Designing a minibinder against a Limosilactobacillus LytTr protein

The target is a LytTr DNA-binding domain protein from Limosilactobacillus, and the chain used here may be one domain of it.

Target sequence: MKVKFQKADLGPDEITVVVESATKTARVDRLLSYLKSFEGQSTTNIPVKTPDRFMIIKTGDLVMVEVNQNELSFYTSDQVVKSVGKLKDVRTRLSAPNFIQVSRFAIINMDYLQAIENGFSGTLVAKLELGVRTTVSRRYVSVIKQYLGL

The site includes the target's basic loop residues R104, R138 and R139, the aromatic F105, a mostly polar stretch from V67 to N70, and a segment from K86 to R91 that runs into a helix.

Starting binder, 88 residues: MDKKEKKLKIYVDDDGVMGNVGEIPYIDSLEEIAKKAKKIFNDQDLFDNPEVEFEKEEDPLKIFDILDKNGEVIAEAYVALEGEYTPQ

The predicted pose of the binder on its target:
């Protein structure tokens, strides 16, 4: 398989991929599926100011953001990044539909959701990859169910 | 330790999700507690310009309603002296 880069007059975040083959085989179909999975990973980067640096977080690696008294915790695939800020401001930067707010204190990435379970008093518990979990407040239960087609 | 040397912890019950949103110095006045809590909520943008009204006392808690612009209760605030309450 030959792979090359070609500069094109596209928008700043646009990529066009052309798969050339004599016929559309099962191998080509697997490659196209892989490319769709790659596109499903977020390519948006968000800068997060910590006390000593800016951390660049790829939203595709972001599992959950939670807030505790203006301290944001960004749970990523390899670390937890802490910043001073407000969840409302993070919400506006996480525009992709897979980011769902589940309480006044947390936004989760539905791409990392492993299970939902009944919580106390009509809440749900969202179990995410990498051992991350959070409780879905009653007001957000319908939003989660709608996303899942339940 | 004298009550006046302890802090009041403030929690928000967001429809089953309990969060500690801050603490304030010990205050006897329910009206002043409500004012301080409202400031914390505004500083954190937890609610859109809420009103805070005392509802009831269930020892060790002082419970306040958090109201929207239409006067509807949208959450509750639990206020307790530090060390006297631990949310589940």

Every structure and outcome here is a computational prediction, with nothing measured at the bench. Each variant is made from the best design so far, the incumbent, and compared with it.

At the start, binder D14, in the first strand, forms salt bridges with target R104 and R139, and binder D15, in the following loop, with target R138 and R139. Binder V12 and V17 lie against target F105, and binder N20 hydrogen-bonds to target Q69. Binder residues 44 to 47, at the end of the first helix and beyond, reach target Q69, K86 and R104.

F47K vs. the incumbent: predicted binding is weaker. The binder's phenylalanine rests against target R104, whereas lysine finds no lasting partner, and the backbone of binder L46 loses its hydrogen bond to that arginine. An aromatic ring probably suits this positively charged neighbor better than another cation does.

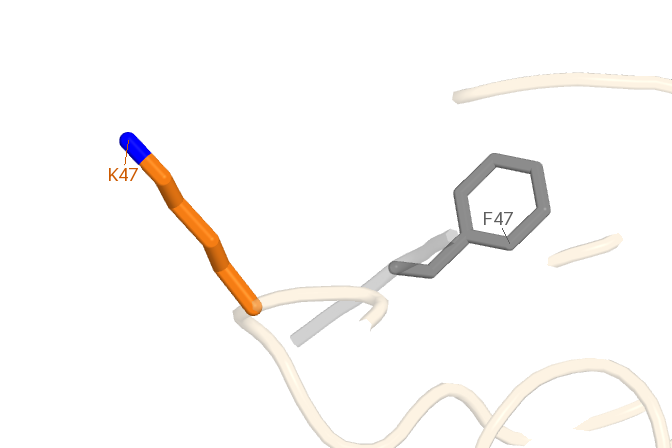
F47K with the old binder laid onto the new pose, old side chain gray and new orange; target residues, blue in other close-ups, are too distant to be drawn. Throughout, dashed lines are the polar contacts of just the one model drawn; only those that persist from model to model count as bonds in the text.

The predicted effect of M18L+N20I on target engagement is negligible. In the binder's second strand, residue 18 only grazes target F105 as either methionine or leucine. Binder I20 trades a hydrogen bond to target Q69 for packing against it. Neither replacement is kept.

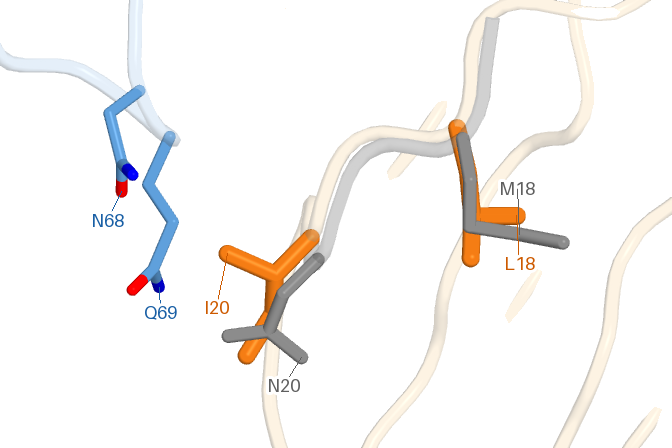
M18L+N20I with target N68 and Q69.

Carrying D14E+D15Q, the modelled complex appears less stable than the incumbent's. Binder E14 keeps the salt bridges but loses the hydrogen bond to the backbone of target R104. Binder Q15 keeps its backbone pairing with target R138 but, being neutral, forms no salt bridges. Either the added length or the missing charge could be responsible.

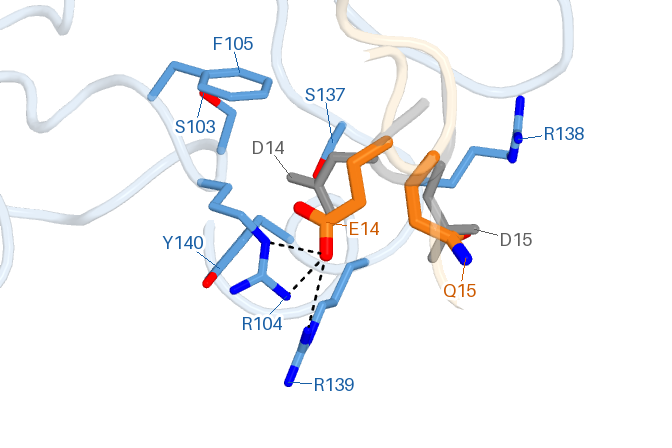
D14E+D15Q with target R104, R138 and R139.

There is reason to expect that F47S weakens binding. Serine makes no persistent contact where the ring lay against target R104, and binder D45 leaves target K86. Since a neutral side chain also does worse here, loss of the ring is a likelier common cause than charge repulsion.

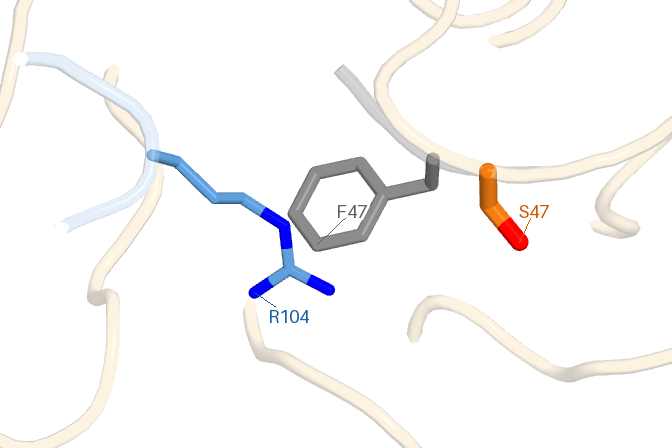
F47S with target R104.

D14L+F47Y vs. the incumbent: predicted binding is far weaker. The binder cannot be placed reliably, so there are no new contacts to read. Leucine cannot reproduce the aspartate's salt bridges to target R104 and R139, a plausible cause, but its effect is not separated from the tyrosine's.

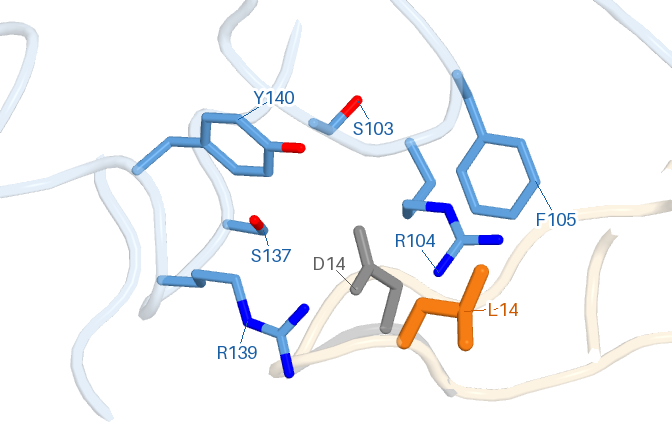
D14L with target R104, F105 and R139.

With Q44T, computed target engagement is comparable to the incumbent's. This binder helix position gives up packing on target Q69 and only brushes target K86, while binder L46 picks up target F105. The glutamine's contact seems dispensable in this pose, though the replacement is not adopted.

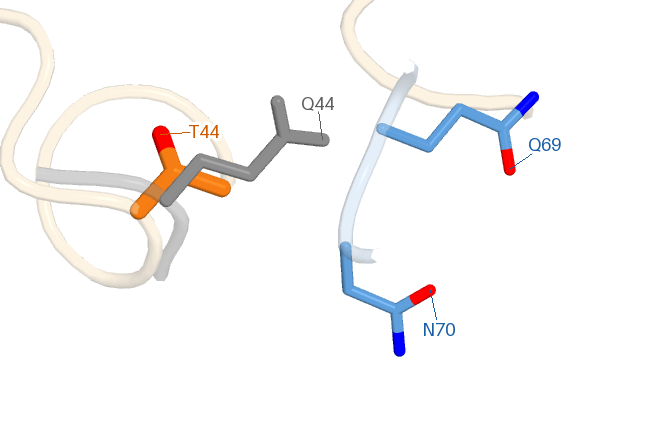
Q44T with target Q69 and N70.

Carrying L46I+F47H, the predicted complex appears less stable. Binder I46 packs against target R104 in place of the earlier backbone hydrogen bond, and binder H47 does not hold the phenylalanine's contact with that arginine. This fits a preference for phenylalanine at 47, although either replacement may contribute.

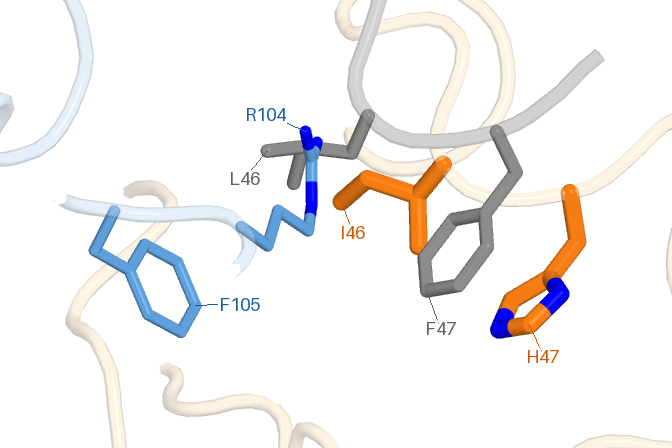
L46I+F47H with target R104 and F105.

D14S+F47E can be expected to weaken binding. Binder S14 still hydrogen-bonds to target R104 but loses the salt bridges, and binder D15 loses its bridge to target R138. Binder E47 gains one with target R104, which apparently does not make up for the missing aspartate and ring.

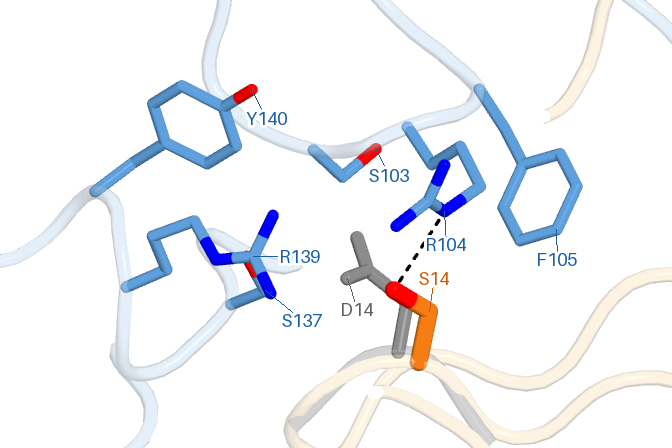
D14S with target R104, S137 and R139.

V17A+D45A vs. the incumbent: predicted binding is stronger. In the binder's second strand, A17 keeps the valine's contacts with target T135 and S137 and drops those with S103 and F105. Binder A45 sits against target K86, as the aspartate did. No new contact explains the gain; less crowding at 17 or removal of a charge at 45 might. Both replacements are carried forward in the new incumbent.

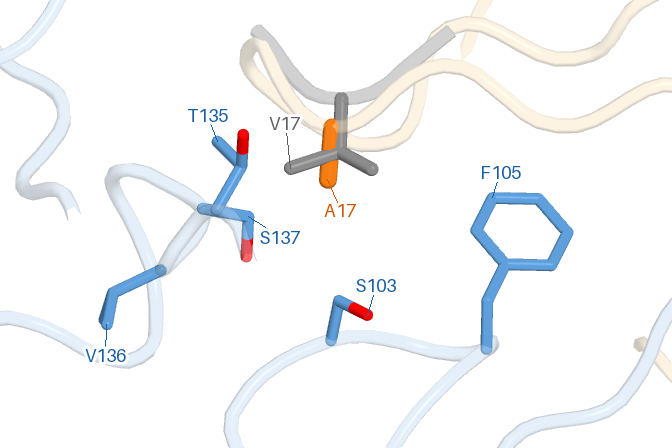
V17A with target S103, F105, T135 and S137.

The predicted effect of A17N on target engagement is a large reduction. No dependable pose emerges. Alanine fits against target T135 and S137, and valine was also accommodated, so the trouble may be a larger, polar side chain in a close-packed spot.

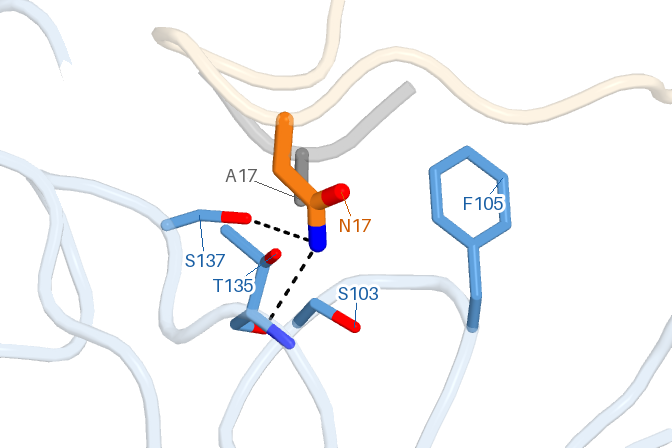
A17N with target F105, T135 and S137.

Carrying G19L, the modelled complex appears less stable. Glycine in the binder's second strand hardly reaches target F105, while leucine packs against it and target N68. Elsewhere, the backbone of binder I74 loses its hydrogen bond to target R139. The added bulk may shift the binder at a cost greater than the local gain.

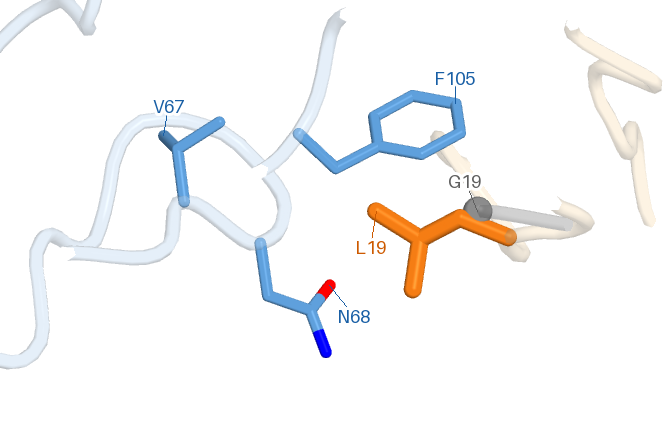
G19L with target V67, N68 and F105.

There is reason to expect that G16P+N20S makes binding much weaker. The resulting pose is too uncertain to interpret. Binder G16 lies in the loop between the first two strands, near target T123, T135 and R138, and proline may forbid the turn that glycine allows. Serine might also lose the hydrogen bond from binder N20 to target Q69.

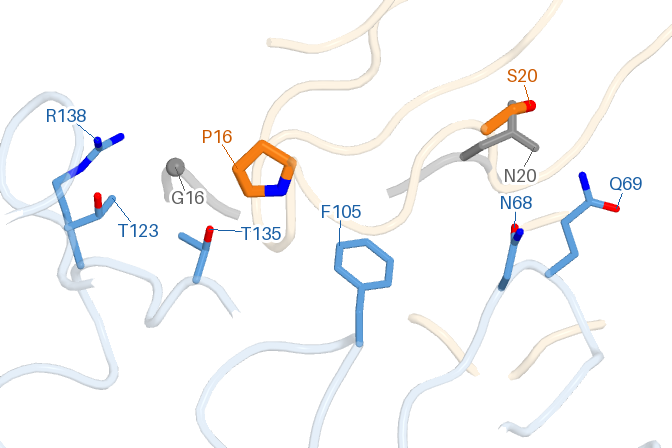
G16P+N20S laid onto the earlier design's pose, with target Q69, T123, T135 and R138.

D14G+D43E vs. the incumbent: predicted binding is far weaker. The binder has no trustworthy placement. Glycine removes the carboxylate that engages target R104 and R139 and may loosen the strand. Binder D43 bonds to target K86 through its backbone, making that conservative change the lesser suspect, though it is not tested alone.

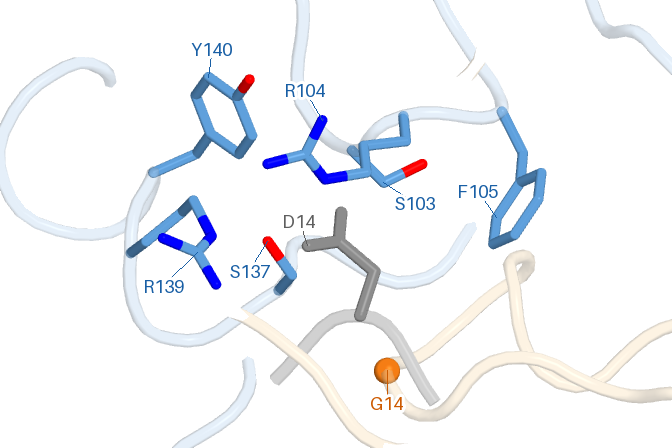
D14G laid onto the earlier design's pose, with target R104, F105 and R139.

With L46K, computed target engagement is sharply reduced. The binder's loop leucine touches target F105 and bonds through its backbone to target R104; with lysine, the prediction settles on no reliable arrangement. Putting a positive charge in place of a hydrophobic group beside an arginine is probably unfavorable.

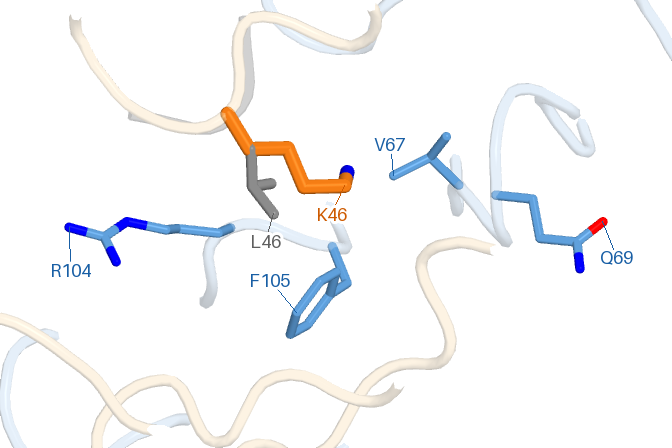
L46K with target V67, Q69, R104 and F105.

Carrying A45L, the modelled complex appears more stable. Binder residue 45 leaves target K86 for the hydrophobic V67 and F105, and the interface rearranges. Binder V21 gains backbone pairing with target N70, and binder L46 now nestles among target L87, K88, R91, Q101, R104 and I107. Salt bridges from binder D14 to target R104 and from binder D15 to target R139 are lost, but the new packing seems to outweigh them. This variant becomes the incumbent.

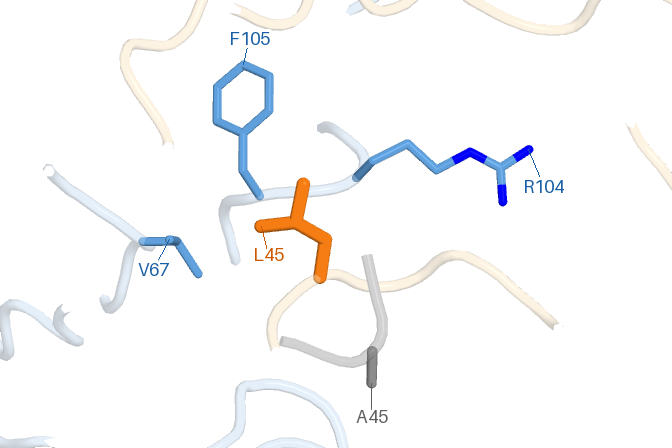
A45L with the old binder laid onto the new pose, showing target V67, R104 and F105.

V21W+D43F can be expected to weaken binding greatly. Binder W21 spreads over target V67, N68, Q69 and F105, but its backbone bond to target N70 disappears, as does that from binder N20 to target Q69. Binder F43 only skims target N70. The bulky indole may pry the paired backbones apart, although the phenylalanine could share the blame.

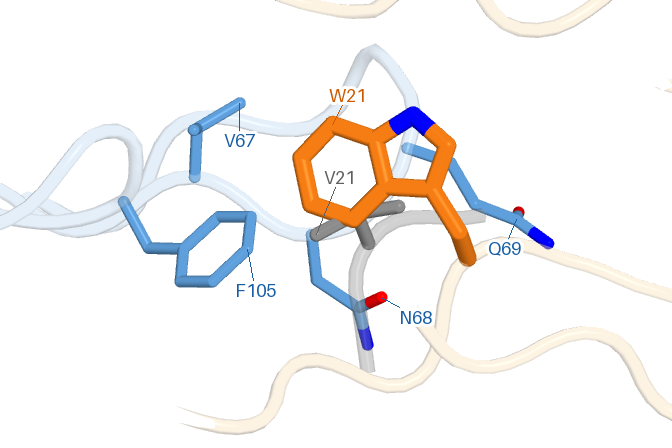
V21W with target V67, N68, Q69 and F105.

E23I+L46E vs. the incumbent: predicted binding is weaker. Binder I23 retains the backbone bond to target N70 and adds packing on target Q69. Binder E46 forms a salt bridge with target R91 and a hydrogen bond to the backbone of target K88, but gives up most of the leucine's packing and its backbone bonds to target R104. That exchange is the likelier cause.

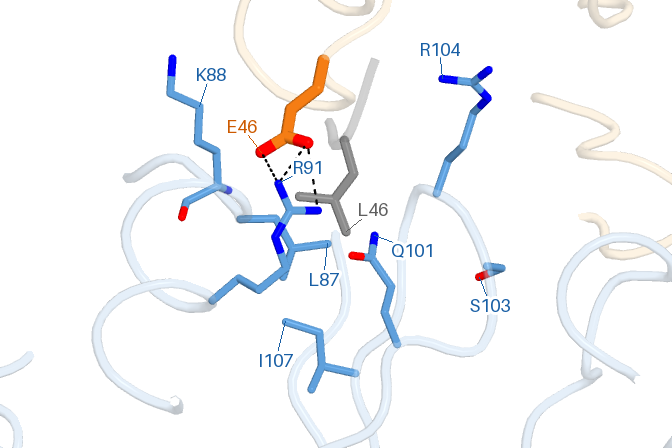
L46E with target L87, K88, R91, R104 and I107.

The predicted effect of N20D+E23K on target engagement is an improvement. Binder D20 keeps its backbone pairing and packing with target Q69 and adds a hydrogen bond to it, while binder K23 lets go of target N70. Binder Q44 now bonds to that asparagine, and binder V12 and D14 gain contact with target F105, though binder L45 leaves target V67. The extra bond at 20 may help, but neither replacement is isolated. Both are kept.

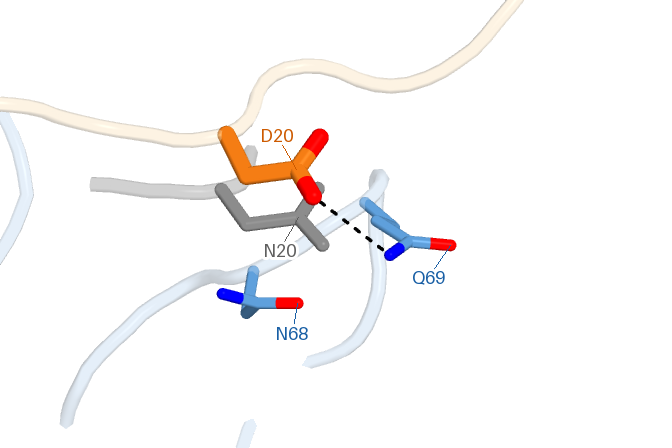
N20D with target N68 and Q69.

The best design overall carries V17A+N20D+E23K+D45L. Its interface is modelled with confidence, and it is predicted to bind far better than the starting binder.

Final sequence: MDKKEKKLKIYVDDDGAMGDVGKIPYIDSLEEIAKKAKKIFNDQLLFDNPEVEFEKEEDPLKIFDILDKNGEVIAEAYVALEGEYTPQ

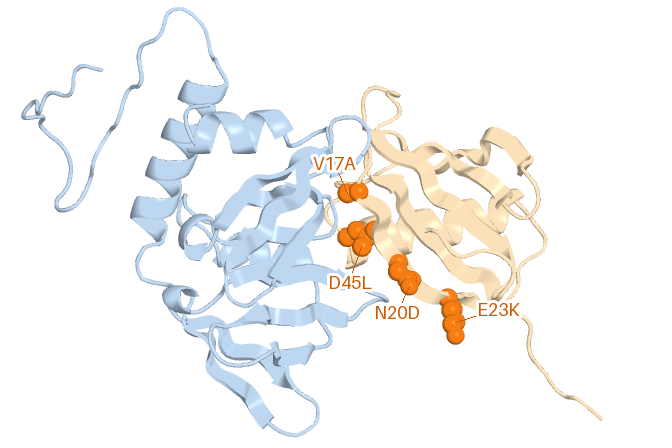
The whole final complex, target pale blue and binder pale orange, with side chains that differ from the start as orange spheres.

The predictions favor a binder that offers an acidic turn to target R104, R138 and R139. Aspartates at binder positions 14 and 15 supply charge and hydrogen bonds, and every variant that changes them does worse, although neither is changed alone. Nearby, the favored residues are small: alanine at 17 against target T135 and S137, glycine at 19, and probably glycine at 16. The binder's second strand does best with its backbone paired to target Q69 and N70, with aspartate at 20 and valine at 21; lysine at 23 accompanies them without a contact of its own.

In the loop after the binder's first helix, the predictions favor hydrophobic side chains: leucine at 45 against target F105, leucine at 46 among target L87, R104 and I107, and phenylalanine at 47 against target R104. They argue against charged or polar residues at binder positions 46 and 47, even where a salt bridge forms, against asparagine at 17, and against bulk at 19 and probably 21, where extra packing comes with lost backbone hydrogen bonds.